# Redesigning a minibinder against a DUF1367 family protein

The target is a DUF1367 family protein from Pseudomonadota.

Target sequence: MATAFLVKAHGSGYLMPDDESSIEVIEKIKAGSVVKAEITQPRNWKFHKKFFALVNVAFEAWDMPGVEYKGMQVNKNRDRFRKDLIILAGYGHPVVNLRGEVRYEAKSISFGSMDELEFEELYSRVVDVVLAKVLMHYSRSDLDEQVNRVLSFV

Starting binder: DERRRREARRLRAKLAALRREYGDSPAVATLVDFLEEQLDDFAHASEPDFREFMREADRRYRRMKRRLAQ

The predicted pose of the binder on its target:
């Protein structure tokens, strides 16, 4: 069984070999023969990793004001912080709890809930929120550099 | 499948331990958050996709552990 990486040209109904090893696989096929192929699209983890890197850079830098509730120190929460960024970026929806209170919940960022184009837009909007609310002294390029530095270790 | 659940629990335990010891590192937090999110997605994926995820997760975990030892 051979593996070939294929690219679909823009505006084309054809798949073409993407690299030299894939070309060699195709060239071994006899002209005029019929082949059976199983075709998958690899999941692209790039933006999911990048999003979590962005969130965690912002979270660590976030200087949350000291807050006490019923005598207890309230600490920053990474999961809540991530969800709040998603909501502030415009990706939230209202829900009602058993007490009748309205709260926003963040939209799911799973592959089944959000395609790559929508996730790219989410990422861009979350960058804007981070620069406006958390890292107000950063340029966008400064933030991008920090995110990429974290990604190099992931 | 009980095998998948057992493997998922083992990975979650590894990630939890990593977060406890090194969770203030943005790189560790990113790896843990990413892998935990993906594990939820892959719980119901095809067996080849689940296997690919588990291999990649283990590889990234080992790489992170190596870097933290330096």
């Amino acid at each position: 069984m051979a593996t070939a990486f294929l690219v679909k040209a823009h505006g084309s109904g054809y798949l073409m070999p993407d690299d030299e090893s894939s070309i060699e696989v195709i060239e071994k096929i006899k002209a005029g023969s019929v082949v059976k192929a199983e075709i998958t699209q690899p999941r692209n983890w790039k933006f999911h990793k990048k999003f979590f890197a962005l969130v965690n850079v912002a979270f660590e830098a976030w200087d949350m004001p000291g807050v006490e509730y019923k005598g207890m120190q309230v600490n920053k929460n990474r999961d809540r912080f991530r969800k709040d960024l998603i909501i502030l970026a415009g990706y939230g929806h209202p829900v009602v709890n058993l007490r009748g209170e309205v709260r926003y919940e963040a939209k799911s960022i799973s592959f089944g809930s959000m395609d790559e184009l929508e996730f790219e837009e989410l990422y861009s909007r979350v960058v804007d929120v981070v620069l406006a609310k958390v890292l107000m002294h950063y340029s966008r390029s400064d933030l991008d550099e920090q995110v990429n530095r974290v990604l190099s270790f992931v | 499948d009980e095998r998948r659940r057992r493997e998922a629990r083992r990975l979650r335990a590894k990630l939890a331990a990593l977060r406890r010891e090194y969770g203030d590192s943005p790189a560790v937090a990113t790896l843990v958050d990413f892998l935990e999110e993906q594990l939820d997605d892959f719980a119901h994926a095809s067996e080849p996709d689940f296997r690919e995820f588990m291999r990649e997760a283990d590889r990234r975990y080992r790489r992170m552990k190596r870097r933290l030892a330096q």

Every structure and binding outcome here comes from computation, with nothing measured in the lab.

## Trial 1: Thr30→Pro, Phe34→Trp, Glu56→Trp, Arg60→Phe

In the binder's second helix, Thr30 touches target Phe52, Ala53 and Val154 and hydrogen-bonds to Asn56, while Phe34 lies against target Trp45, His48, Lys49 and Phe52. In the third, Glu56 touches target Trp45, and Arg60 hydrogen-bonds to the target's Val154 backbone near Lys49.

Together, the changes weaken predicted binding, leaving no reliable pose. Proline is a plausible culprit, since it disrupts helices and lacks threonine's hydroxyl, but the new aromatics could also crowd the interface.

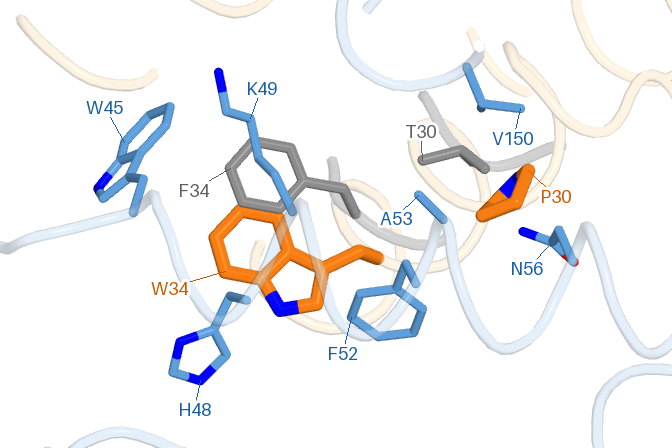
Thr30→Pro and Phe34→Trp, overlaid on the earlier pose near target Trp45, Phe52 and Asn56, with old side chains gray, new ones orange and target residues blue. Throughout, dashed lines are the polar contacts of just the one model drawn; only those that persist from model to model count as bonds in the text.

## Trial 2: Gly23→Arg, Arg67→Leu

The backbone of binder loop residue Gly23 hydrogen-bonds to target Arg78. Binder Arg67 rests on target Phe153 and hydrogen-bonds to the Ser152 and Phe153 backbone.

This pair is likely neutral relative to the working design, which remains the starting sequence. Arg23 only grazes the target, and Leu67 keeps just the Phe153 packing. Binder Arg63 shifts its hydrogen bond from target Val154 to Ser152, perhaps compensating.

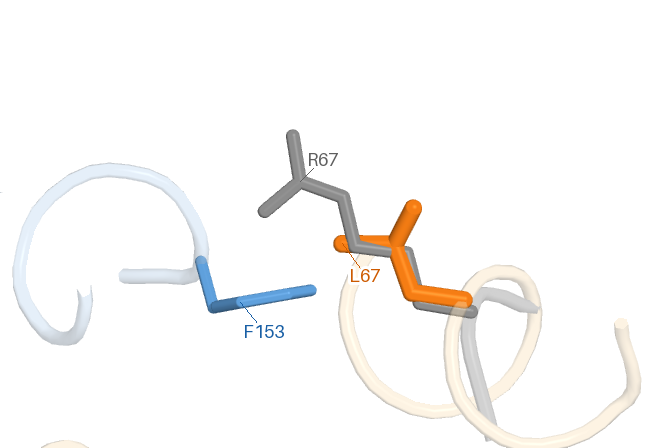
Arg67→Leu beside target Phe153, with the old binder overlaid on the new pose.

## Trial 3: Glu37→Gly, Arg67→Tyr

Binder Glu37 leans on target Phe52 from the second helix, while Arg67 holds the target's Ser152 and Phe153.

Checked in silico, this looks like a downgrade, with no dependable pose. Glycine removes a packing side chain and may loosen the helix, though tyrosine could share the blame.

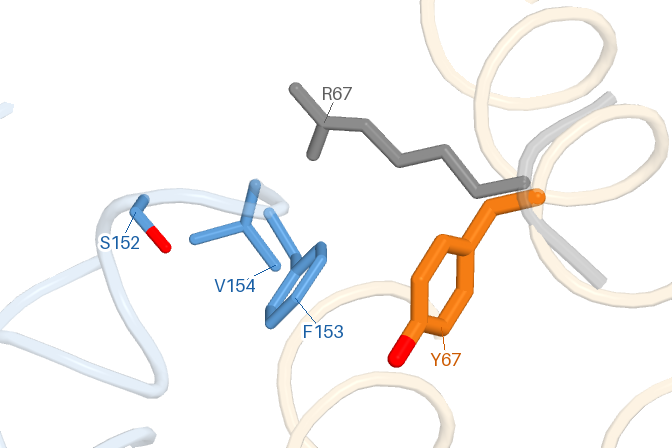
Arg67→Tyr near target Ser152, Phe153 and Val154.

## Trial 4: Phe34→Tyr, Phe42→Trp, Arg60→His, Arg67→Phe

Binder Phe34 and Phe42 both touch target Trp45, with Phe42 also reaching Arg43. Binder Arg60 and Arg67 hydrogen-bond to the backbone at the target's C-terminal end.

This variant is predicted to engage the target less tightly than the working design. Its pose is uncertain, so contacts cannot explain why, although replacing both arginines plausibly costs those hydrogen bonds.

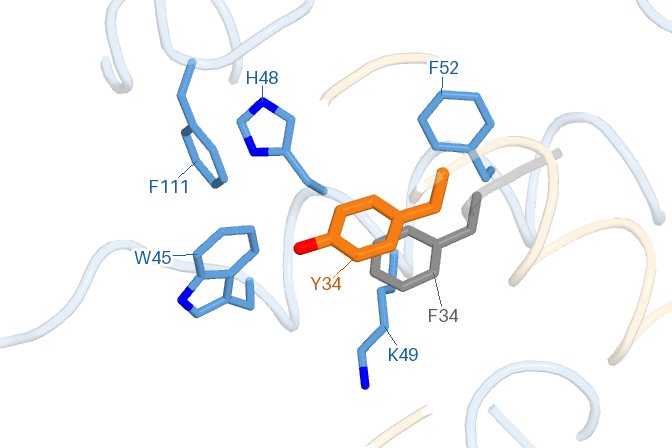
Phe34→Tyr among target Trp45, His48, Lys49 and Phe52.

## Trial 5: Arg19→Trp, Phe42→Val

Arg19, in the binder's first helix, sits near the similarly charged target Arg78. Binder Phe42 touches target Arg43 and Trp45.

The changes have essentially no effect on predicted binding and are not kept. Trp19 packs against target Arg78, while Val42 just brushes Arg43. Relieved repulsion may offset lost packing, or neither position may matter much.

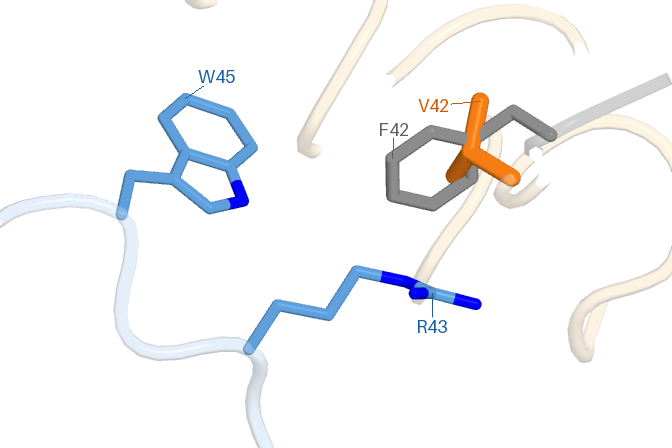
Phe42→Val beside target Arg43 and Trp45.

## Trial 6: Pro26→Phe, Arg67→Glu

Pro26, near the start of the binder's second helix, lightly contacts target Asn56, Glu60 and Val150. Binder Arg67 donates hydrogen bonds to the target backbone.

The pair is likely detrimental to binding, and no convincing pose emerges. Glutamate cannot donate those bonds, and phenylalanine may be too large for its site.

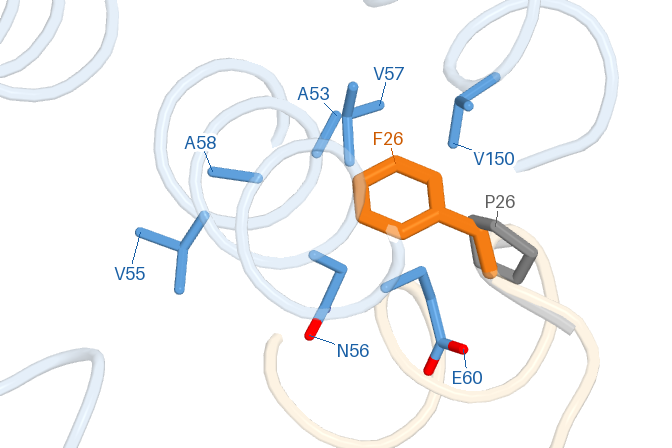
Pro26→Phe, overlaid on the earlier pose near target Asn56, Val57, Glu60 and Val150.

## Trial 7: Phe34→Tyr, Ala45→Ile

Binder Phe34 contacts target Trp45, His48, Lys49 and Phe52. Ala45, in a binder loop, has no lasting target contact.

In silico this looks like an upgrade, and it becomes the working design. Tyr34 keeps target Trp45 and Lys49, Ile45 makes no steady contact, and binder Pro26 settles against target Asn56. Binder Phe42 and Phe53 lose their target packing, so contacts do not readily explain the gain. Tyrosine evidently can fit here, which suggests trial 4 suffered from its other changes.

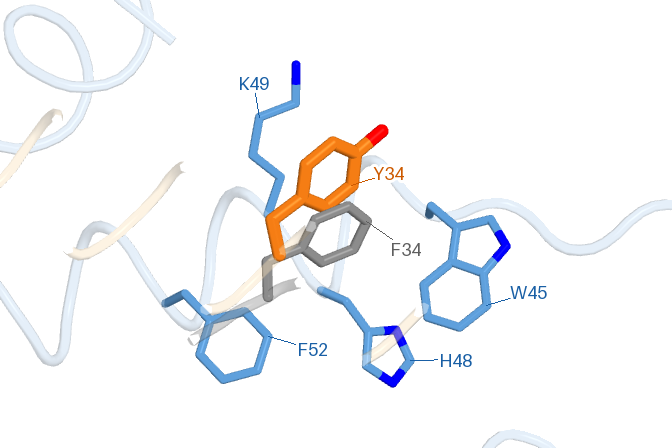
Phe34→Tyr beside target Trp45, His48, Lys49 and Phe52.

## Trial 8: Glu37→Asp, Pro48→Ala

Binder Glu37 now touches target Trp45, His48 and Phe52. Pro48, in the binder's third helix, has no steady target contact.

The variant is expected to bind less tightly than the working design and lacks a trustworthy pose. Aspartate's shorter reach could matter, as could losing a proline that may help set where the helix begins.

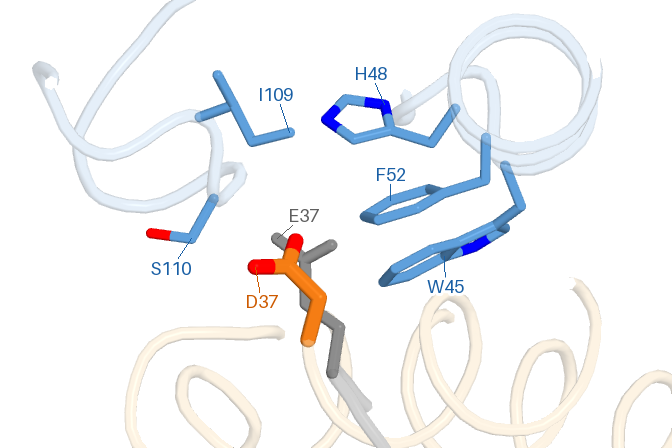
Glu37→Asp near target Trp45, His48, Phe52 and Ile109.

## Trial 9: Ala29→Gly, Asp33→Asn, Glu37→Gln, Arg63→Met

Binder Ala29 touches target Asn56, Asp33 hydrogen-bonds to it, and both Asp33 and Glu37 lie against target Phe52. Binder Arg63 hydrogen-bonds to the target's Val154 backbone.

These changes sharply weaken predicted binding, with no reliable pose. Neutralizing two acids near a positively charged target surface may hurt, but the set also adds a helix-loosening glycine and removes Arg63's hydrogen-bond donor.

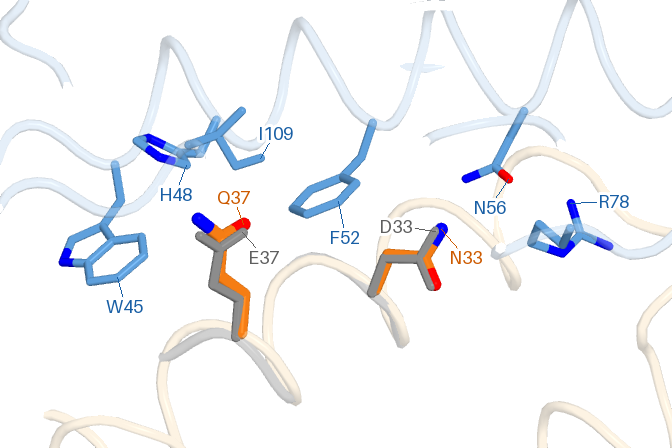
Glu37→Gln and Asp33→Asn, overlaid on the earlier pose near target His48, Phe52 and Asn56.

## Trial 10: Ala29→Tyr, Asp41→Tyr

Both positions lie on the binder's second helix, Ala29 against target Asn56 and Asp41 against target Trp45.

The pair is likely very detrimental relative to the working design, and its placement is uncertain. Large rings replacing small side chains may keep the helix from seating.

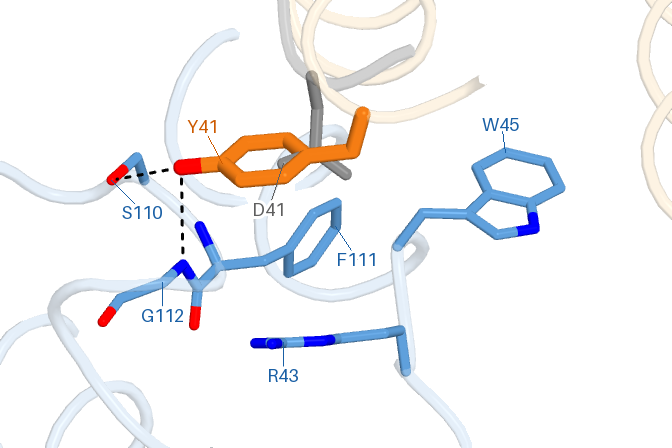
Asp41→Tyr near target Arg43, Trp45, Ser110 and Phe111.

## Trial 11: Pro26→Val, Gln38→Ala

Binder Pro26 now sits against target Asn56, Val57 and Glu60, and binder Gln38 touches target Trp45.

The computed result is an upgrade, and both changes carry forward. Val26 keeps proline's contacts and adds target Val150, while Ala38 still meets Trp45. Binder Thr30, Tyr34 and Glu37 gain target Val150, Val154 and Ile109 respectively, although binder Gly23, Ala29 and Leu31 lose contacts. Compact nonpolar side chains may let the helix seat better.

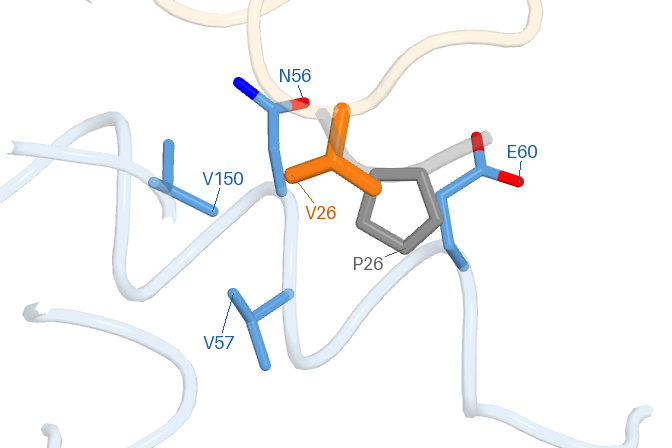
Pro26→Val beside target Asn56, Val57, Glu60 and Val150.

## Trial 12: Phe42→Ala, Ser46→Pro, Asp49→Glu, Arg67→Lys

Binder Phe42, Ser46 and Asp49, around the turn between the second and third helices, make no steady target contact. Binder Arg67 now only packs against target Phe153.

This variant is predicted to bind more tightly and becomes the working design. Glu49 forms a salt bridge with target Arg43, and Lys67 adds a hydrogen bond to the target's Ser152 backbone while keeping Phe153. Ala42 and Pro46 stay clear. Binder Met64 gains target Val154, but Asp41 loses target Ser110 and Phe111. Glutamate's extra reach and lysine's donor group could both contribute.

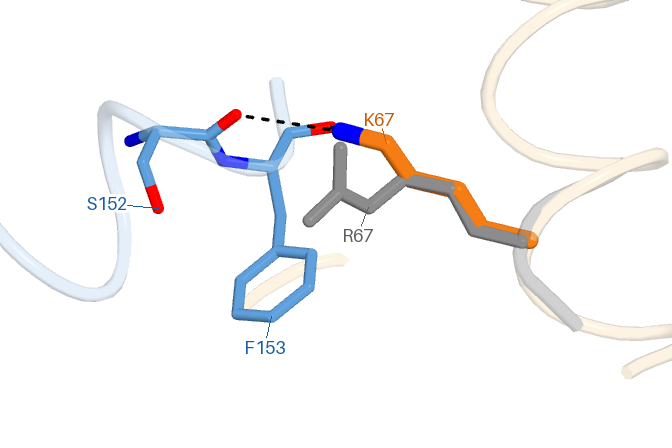
Arg67→Lys beside target Ser152 and Phe153, with the old binder overlaid on the new pose.

## Trial 13: Glu37→Asp, Arg60→Glu

Binder Glu37 touches target Phe52 and Ile109. Binder Arg60 hydrogen-bonds to the target's Val154 backbone, close to the positive Lys49.

The changes improve predicted binding and are kept. Binder Glu60 forms a salt bridge with target Lys49, and turning repulsion into attraction is the likeliest explanation. Asp37 retains only target Phe52. Binder Asp41 regains target Ser110 and its Phe111 backbone hydrogen bond, Leu31 recovers target Val154, and Lys67 loses its bond to target Ser152. Asp37 also appeared in trial 8, so its effect may depend on context.

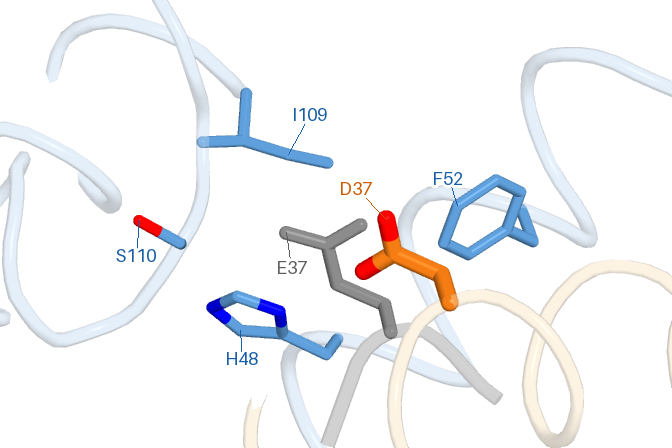
Glu37→Asp near target His48, Phe52 and Ile109.

## Trial 14: Leu15→Ile, Ala17→Gly

Both residues lie in the binder's first helix, without steady target contact.

The pair is likely beneficial for binding and joins the working design. Neither new residue engages the target, and binder Met64 loses a contact with target Phe153, so the contacts leave this gain unexplained.

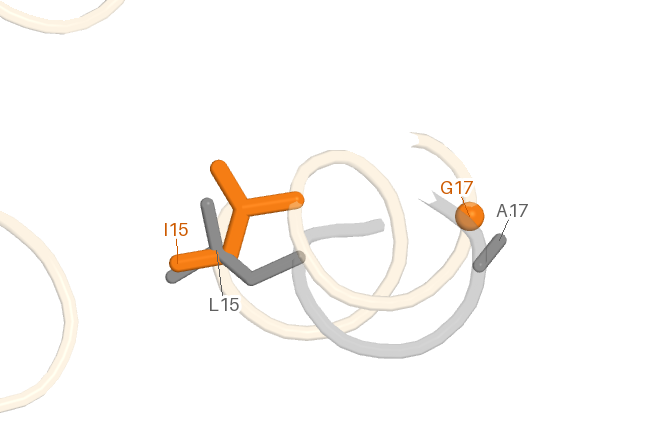
Leu15→Ile and Ala17→Gly, with no target residue close enough to draw.

## Trial 15: Asp41→Asn, Glu60→Leu

Binder Asp41 touches target Trp45, Ser110 and Phe111 and hydrogen-bonds to the Phe111 backbone. Binder Glu60 pairs with target Lys49.

Checked in silico, this looks like a major downgrade. Asn41 keeps only target Ser110, Leu60 merely skims target Lys49 and Val154, and binder Tyr34 loses target Phe52. The hydrogen bond and salt bridge both vanish, which probably explains the drop, though their shares cannot be separated.

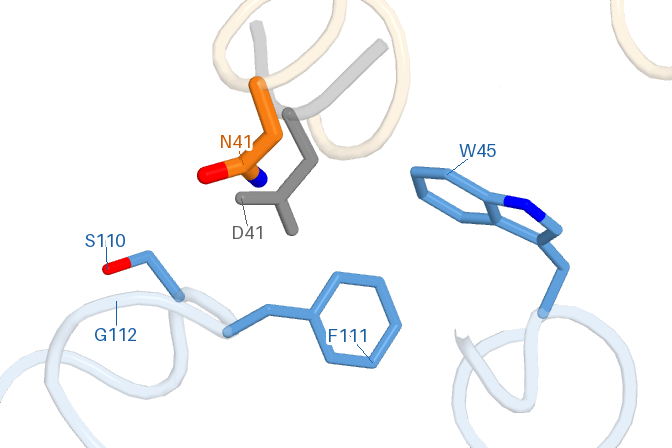
Asp41→Asn near target Trp45, Ser110 and Phe111.

## Trial 16: Ala29→Thr, Asp41→Met, Ala42→Gly, Pro46→Val

Binder Ala29 grazes target Asn56 and Arg78, Ala42 grazes target Trp45, and Pro46 has no steady contact. Binder Asp41 is hydrogen-bonded to the target's Phe111 backbone.

The variant is predicted to bind far less tightly than the working design. Met41 touches target Ser110 and Phe111 without the hydrogen bond or Trp45 contact. Thr29 remains marginal, Gly42 and Val46 make no steady contact, and binder Thr30 and Ile45 lose target Val154 and Arg43 respectively. Losing the aspartate is a plausible cause, alongside a looser turn.

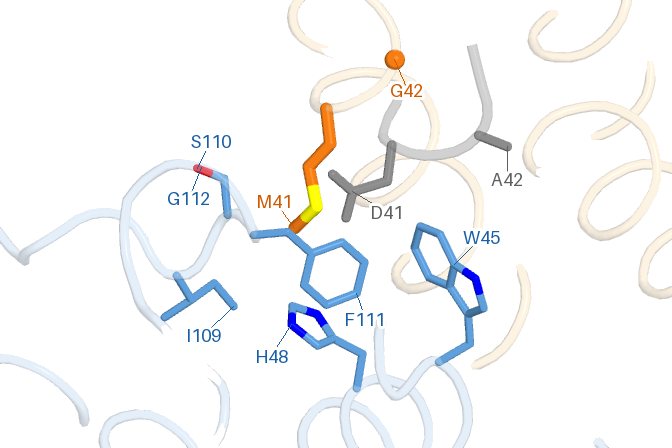
Asp41→Met and Ala42→Gly near target Trp45, Ser110 and Phe111.

## The resulting design

The best design comes from trial 14 and combines the changes from trials 7, 11, 12, 13 and 14. It is predicted to bind far better than the start, with a confidently modelled interface.

Final binder: DERRRREARRLRAKIAGLRREYGDSVAVATLVDYLEDALDDAAHIPEPEFREFMREADREYRRMKRKLAQ

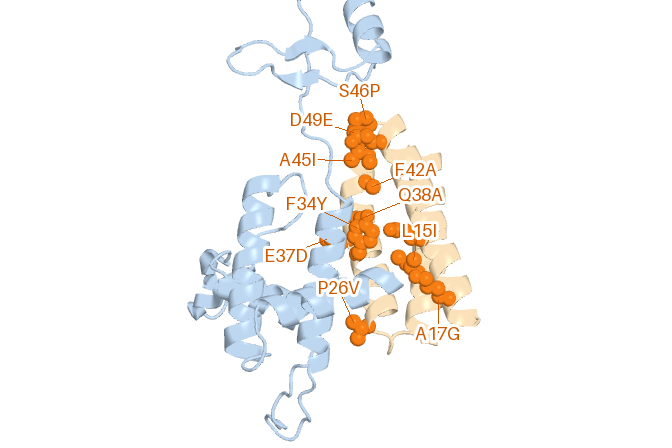
The whole final complex, with the target pale blue, the binder pale orange and side chains that differ from the start as orange spheres.

## What this target wants

Because changes came in groups, individual preferences remain inferences. The predictions favor an intact second helix lying along target Trp45 to Glu60. On the binder, that means compact side chains at Val26, Thr30 and Ala38, and an aromatic Tyr34 against target Trp45, His48, Lys49 and Phe52. Binder Ala27 and Leu31 add nonpolar packing against target Phe153 and Val154.

They also favor well-placed acids: binder Asp33 bonding to target Asn56, Asp37 beside target Phe52, Asp41 at the target's Phe111 backbone, and Glu60 opposite target Lys49. Every variant replacing Asp41 is predicted to be far worse. Near the target's C-terminus, long hydrogen-bond donors such as binder Arg63 and Lys67 suit the exposed backbone, although a variant with Leu67 holds level.

On the binder, the predictions argue against proline or glycine in the middle of the second helix, bulky rings at positions 26, 29, 41 and 67, and neutralizing the interface acids.